Minibinder variants against a Leptospira nucleotidyltransferase domain protein

The target was a polymerase beta nucleotidyltransferase domain-containing protein from Leptospira, and the sequence used may be only one domain of it.

Target sequence: MLKSSLSQAIINEISNYFYNHTNVLSIFLLGSAAKGQLRKDSDIDLAILPFNGTQITSSDLFKMTGDLGFSFGYDFDLGVLSSQNLVYAKEAIFYGKKIHTKDEVSSQFRINDLLSMYYNFQLERKEVFNAYQIR

Starting binder, 84 residues: GLREEIETVFSFLRNNAEIIAEHAPPERRGFLFDRLLRAGEAYRRYVAVVLRDSAREAGEEEELRRMADEGLEELEEIAERNRN

Co-folded model of the target and the binder:
């Protein structure tokens, strides 16, 4: 089966779906779809960046997954960017494709904050590791 | 490797700085640039630790450290030009 990218028409429709969810600041496309390696049996991987101080619940994710699957005929895999999953956040930010944002400046602020947390976490991890090494 | 990562991270941060400069309201720019620079500083410190902990030639270490320093300096220049 040939590999492809999601069409811009489908990307725009996904973006329109999320426009109506007020807690969603930005959406990043990840995985095979972002790499132009999409096959008919592939999942569509999306990362949700919520507005600061808001929550995307498991119930929200379940409904979104169902709605998107029904509308587009793919299985959707949704994750949420937060300080609880900094490795996932870093991957989405650097290697994902931002396909929806309600406000570009707010999006960049949230992204910079997550990146700062990621690298500070990595520094802390390295300090703990070095403290336990005999060398 | 690490050279490619340094280029990727500072290219990304430079793009963010330009977005702040072009689109952020004047009253928010200082705060937004401060947070951007904090991210750049965190990454530069990360690079310094990675280089300290790795085995490689002193010339390569110096070059990679310089690339990260210059990346941060460029962000600082963009922030200074656009803060007000």
């Amino acid at each position: 089966m040939l590999k492809s990218s999601l069409s811009q028409a489908i990307i725009n429709e996904i973006s329109n779906y999320f426009y109506n969810h007020t807690n969603v600041l930005s959406i990043f496309l990840l995985g095979s779809a972002a790499k132009g390696q999409l096959r008919k049996d592939s999942d569509i991987d999306l990362a949700i960046l919520p507005f600061n101080g808001t929550q995307i619940t498991s119930s929200d994710l379940f409904k979104m997954t169902g709605d998107l699957g029904f509308s587009f005929g793919y299985d959707f895999d949704l994750g949420v960017l937060s300080s609880q999953n900094l490795v996932y956040a870093k991957e989405a930010i650097f290697y994902g494709k931002k396909i929806h944002t309600k406000d570009e400046v707010s999006s960049q602020f949230r992204i910079n904050d997550l990146l700062s947390m990621y690298y500070n976490f990595q520094l802390e991890r390295k300090e703990v590791f070095n403290a336990y090494q005999i060398r | 490797g690490l050279r490619e990562e340094i280029e990727t991270v500072f290219s990304f941060l430079r793009n963010n700085a330009e977005i702040i400069a072009e689109h952020a309201p004047p009253e928010r720019r200082g705060f937004l640039f401060d947070r951007l620079l904090r991210a750049g500083e965190a990454y530069r410190r990360y690079v310094a630790v990675v280089l300290r902990d790795s085995a490689r030639e002193a010339g390569e270490e110096e070059e990679l450290r310089r690339m990260a320093d210059e990346g941060l300096e460029e962000l600082e220049e963009i922030a200074e030009r656009n803060r007000n």

The site was a helical surface running from target K90 to N130. It mixed hydrophobic and aromatic side chains (I93, F94, F109, Y119, L123) with polar and charged ones (Q108, N112, D113), and the binder faced it with helices 1 and 2. All structures and outcomes here were computed predictions, untested by experiment. Each variant was made from the reference, meaning the best design so far, and compared with it. The starting binder was the first reference.

R45K changed a binder arginine in helix 2 that hydrogen bonded to target N120 and lay against target L123. What happened to predicted binding was that it stayed put. Lysine kept the L123 contact but not the hydrogen bond, which suggested that the bond contributed little. The change was not kept.

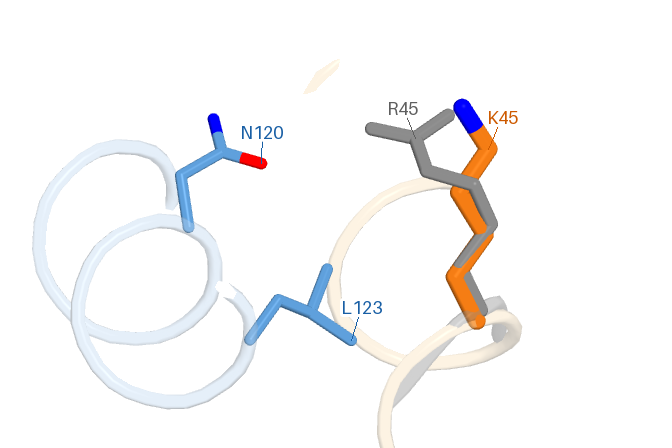
Binder change R45K beside target N120 and L123, with the old side chain in gray, the new one in orange and target residues in blue. The close-ups each come from a single predicted structure, whose polar contacts are dashed; the text counts only contacts that most of the models share.

D53L replaced an aspartate in binder helix 2 that only grazed target N130. The bottom line was poorer predicted binding, and D53 stayed. Leucine made fuller contact with N130, so lost contact did not explain the result. A hydrophobic side chain may have had little to gain beside a polar amide.

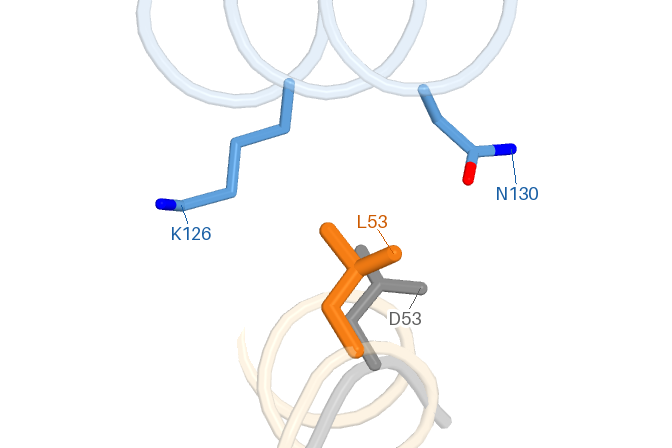
Binder change D53L, shown with target K126 and N130.

V9S put serine in place of a valine in binder helix 1 that rested on target F94. In the model, this appeared to compromise binding severely. Serine still reached F94, but a small polar side chain was probably a poor substitute for a branched hydrocarbon against an aromatic ring. The reference kept V9.

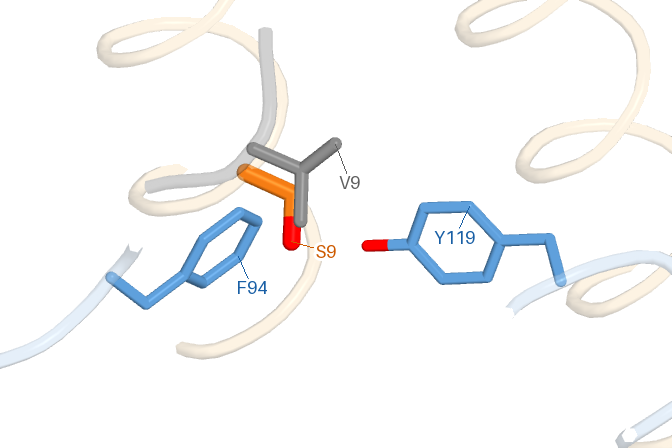
Binder change V9S, shown with target F94 and Y119.

L36P changed a leucine within binder helix 2 that had only marginal contact with target N112. Predicted binding went down, and the change was dropped. Proline sat against N112, binder R35 added contact with target D113 and binder A42 met target Y119, while binder I19 lost target E104. Proline lacks the backbone hydrogen bond donor that a helix uses, so strain in helix 2 may have outweighed the added contacts.

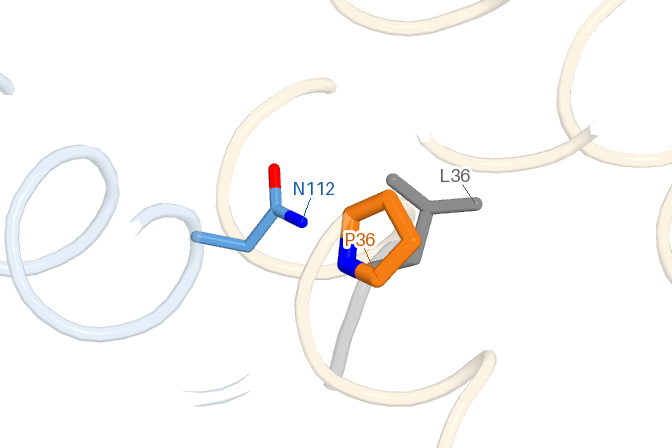
Binder change L36P next to target N112.

R28Q replaced an arginine early in binder helix 2 that brushed target V105. The bottom line was that modelled binding was unaffected. Glutamine had no consistent contact with the target, suggesting that this position added little to the interface. The reference was unchanged.

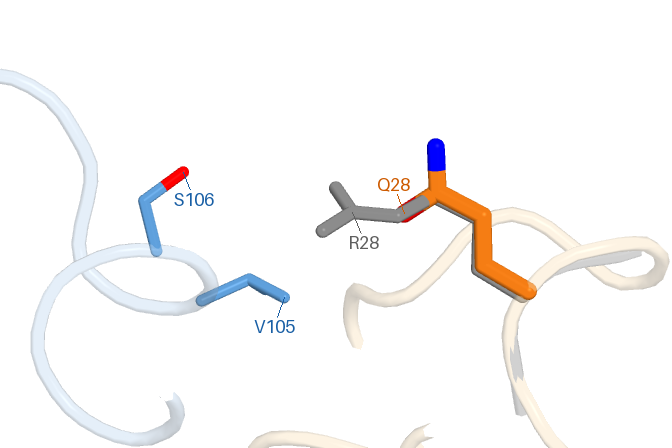
Binder change R28Q, shown with target V105 and S106.

R35K changed an arginine in binder helix 2 that lay against target F109 and formed a salt bridge with target D113. According to the prediction, it appeared to weaken binding, so R35 stayed. Lysine retained both interactions, leaving the loss unexplained by the contacts alone. Arginine's flat guanidinium group may have been better suited to meeting an aromatic ring and a carboxylate at once.

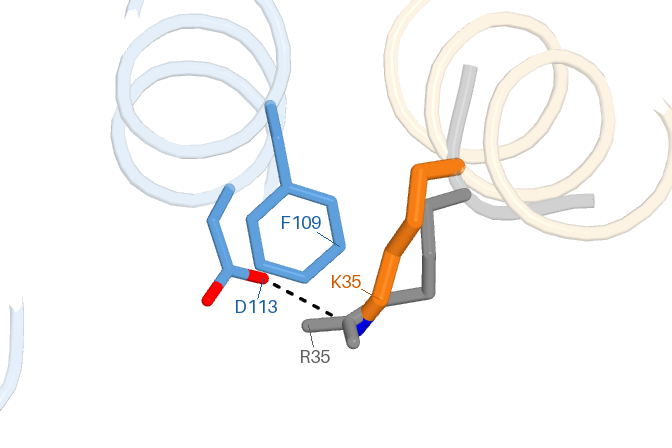
Binder change R35K with target F109 and D113.

Y43A cut back a tyrosine in binder helix 2 that leaned on target Y119. What happened to computed binding was that it went up, and this variant became the reference. Alanine still touched Y119, and that target residue gained a hydrogen bond from binder E5 and a contact with binder V9. The bulky binder tyrosine had probably kept helix 1 from settling against Y119.

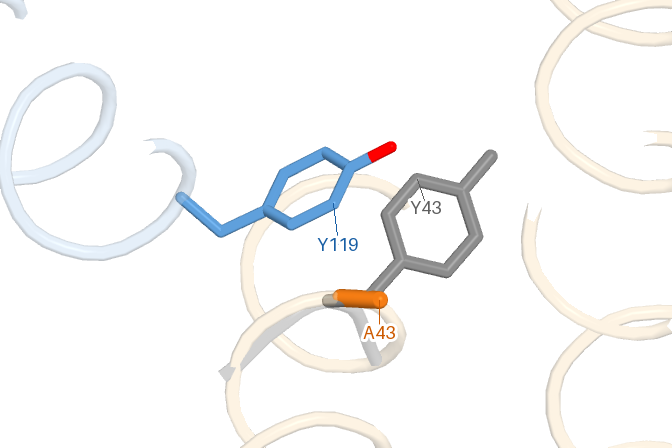
Binder change Y43A next to target Y119.

Y46V, made with A43 in place, replaced a tyrosine in binder helix 2 that spanned target Y119, Q122 and L123. The net result was poorer predicted binding, and Y46 was retained. Valine touched the same residues, although binder A24, in the loop, lost its contact with target V105. The smaller side chain probably covered the patch less fully, and valine is also less favorable in a helix.

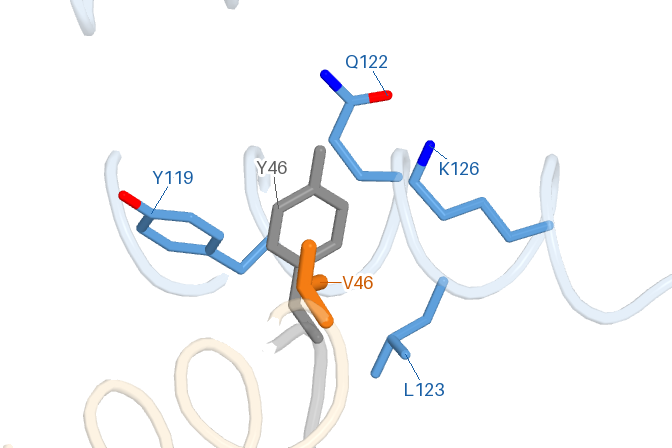
Binder change Y46V, shown with target Y119, Q122, L123 and K126.

N16S shortened an asparagine in binder helix 1 that lay against target Q108 and hydrogen bonded to Q108, its backbone and target N112. In the model, this appeared to boost binding, and S16 joined A43 in the reference. Serine kept hydrogen bonds to Q108 and N112 but gave up the backbone bond and the close packing with Q108. A smaller polar group may have satisfied the two target amides with less crowding.

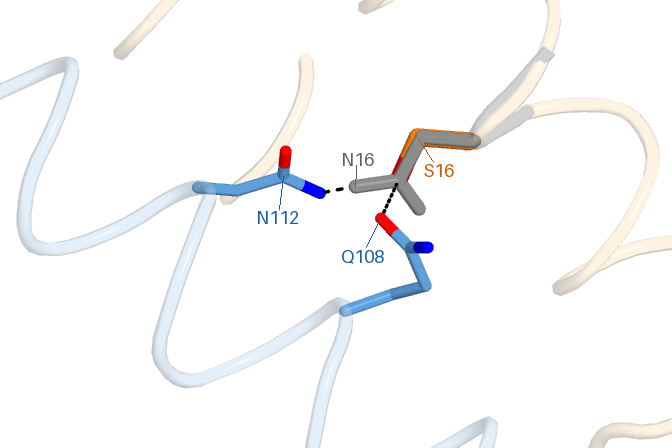
Binder change N16S with target Q108 and N112.

R45M changed the binder arginine that still hydrogen bonded to target N120 and touched target L123. Predicted binding stayed about where it was, and so the reference kept R45. Methionine held only the L123 contact, as lysine had. Together the two variants suggested that a long side chain against L123 was sufficient, with no need for the charge or the hydrogen bond.

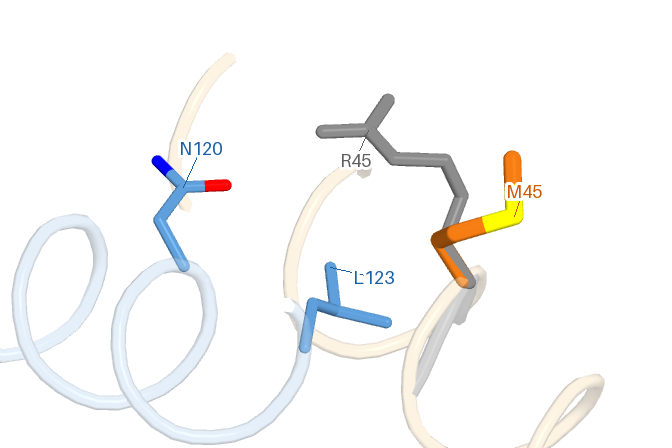
Binder change R45M with target N120 and L123.

F12I replaced a phenylalanine in binder helix 1 that reached a hydrophobic patch of target I93, F94, I111 and L115. The bottom line was improved predicted binding, and I12 was carried forward with S16 and A43. Isoleucine kept only I93 and F94, but new contacts formed along the helix: binder E5 with target F94, binder S16 with target Q108, and binder I19 with target V105. Removing the ring probably let helix 1 sit closer along its length.

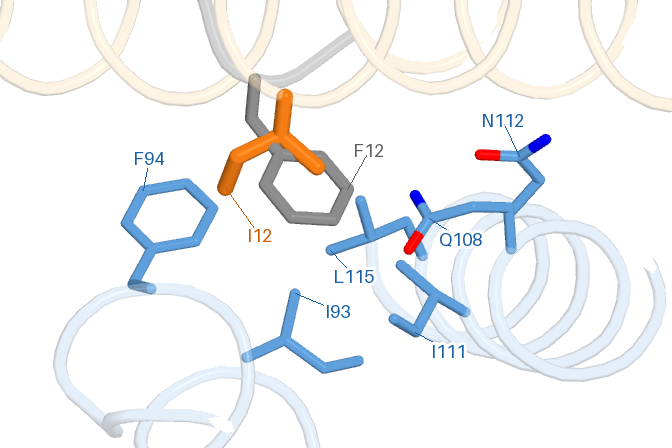
Binder change F12I, shown with target I93, F94, Q108, I111, N112 and L115.

D53L was made again on this reference, where the binder aspartate lightly touched target K126 and N130. According to the prediction, it appeared to be neutral, and it was not kept. Leucine now lay against K126 rather than N130. The same change had been unfavorable in the starting binder, so its cost seemed to depend on the rest of the interface, though in neither setting did the added contact help.

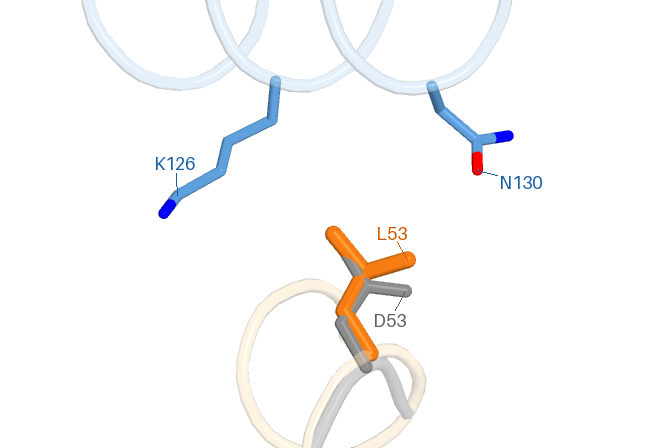
Binder change D53L beside target K126 and N130.

R52K changed an arginine in binder helix 2 that just reached target N130. What happened to modelled binding was that it held level, and R52 stayed. Lysine made no persistent contact with the target, so the original touch was probably worth little.

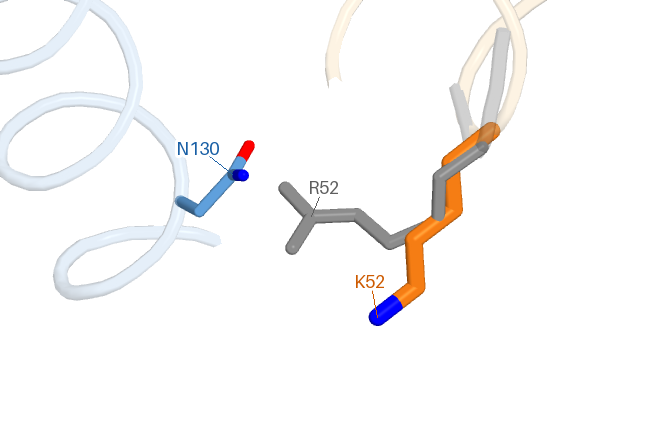
Binder change R52K next to target N130.

L32F enlarged a leucine in binder helix 2 that rested against target F109. The net result was essentially unaffected predicted binding, and the reference kept L32. Phenylalanine reached target V105 as well as F109, while binder A24 lost its own contact with V105. One contact may simply have been traded for another.

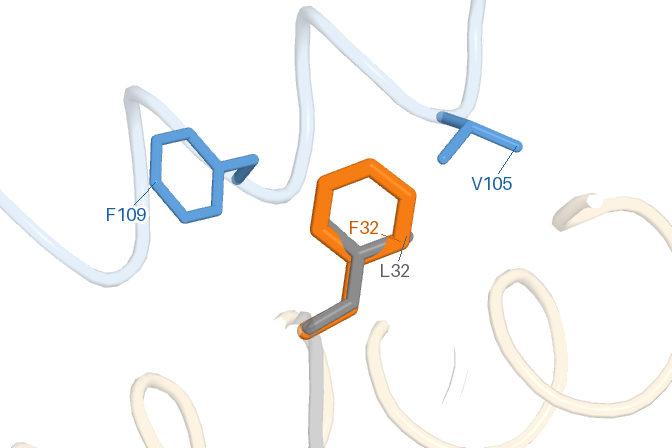
Binder change L32F with target V105 and F109.

N15D placed a negative charge in binder helix 1, where the asparagine had skimmed target Q108. In the model, this appeared to be neutral for binding, and it was not adopted. Aspartate had no stable target contact, as would fit a position at the rim of the interface.

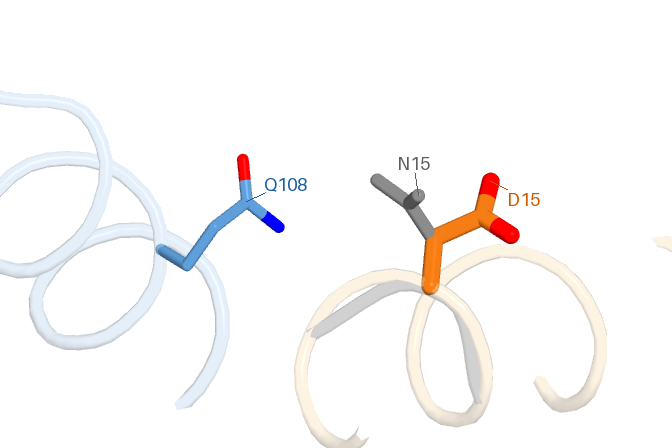
Binder change N15D next to target Q108.

R52P put proline in binder helix 2 in place of the arginine that grazed target N130. Predicted binding stayed put, and the reference did too. Like lysine there, proline made no lasting target contact. It was probably tolerated better than at binder position 36 because position 52 lay beyond the main contacting stretch of the helix.

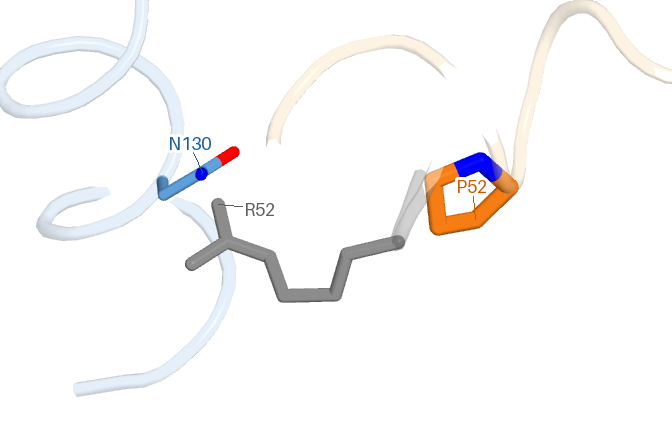
Binder change R52P next to target N130.

The best design overall carried F12I, N16S and Y43A. Its predicted binding was far better than that of the starting binder, and its interface was modelled with confidence.

Final sequence: GLREEIETVFSILRNSAEIIAEHAPPERRGFLFDRLLRAGEAARRYVAVVLRDSAREAGEEEELRRMADEGLEELEEIAERNRN

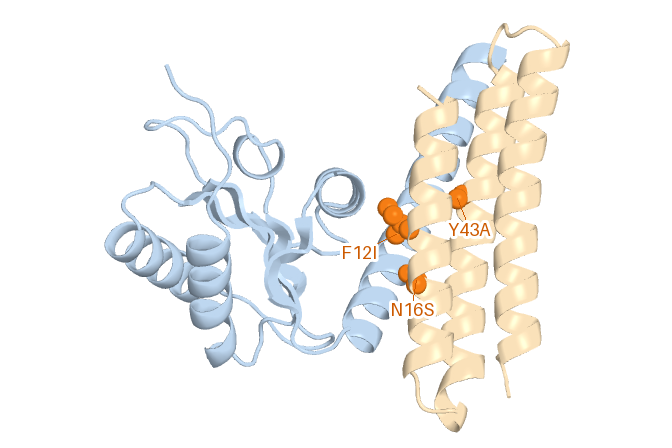
The whole final complex, with the target in pale blue, the binder in pale orange and the side chains that differ from the start as orange spheres.

On binder helix 1, the predictions favored compact hydrophobic side chains, with V9 against target F94 and Y119 and I12 against target I93 and F94. They favored a small hydrogen bonding residue, S16, facing target Q108 and N112. In the final model, binder E5 also formed a salt bridge with target K90 and a hydrogen bond with target Y119, binder T8 met target F94, and binder I19 covered target E104, V105 and Q108, although these three binder positions were never varied.

On binder helix 2, the predictions favored arginine at 35 against target F109 and D113, alanine at 43 to leave room around target Y119, and the large ring of Y46 across target Y119, Q122 and L123. Binder F31 and L32 added hydrophobic contact with target F109, as binder V49 did with target L123. Binder positions 15, 28, 32, 45 and 52 tolerated the changes tried without gaining from them.

The predictions disfavored serine at binder position 9, proline at 36, lysine at 35, valine at 46 and the original aromatic rings at 12 and 43, while leucine at 53 was at best neutral. All three retained changes made a side chain smaller, but smaller side chains at 35 and 46 lowered predicted binding. The modelled target thus seemed to favor room for helix 1 to settle, with the large contacting side chains at 35 and 46 left in place.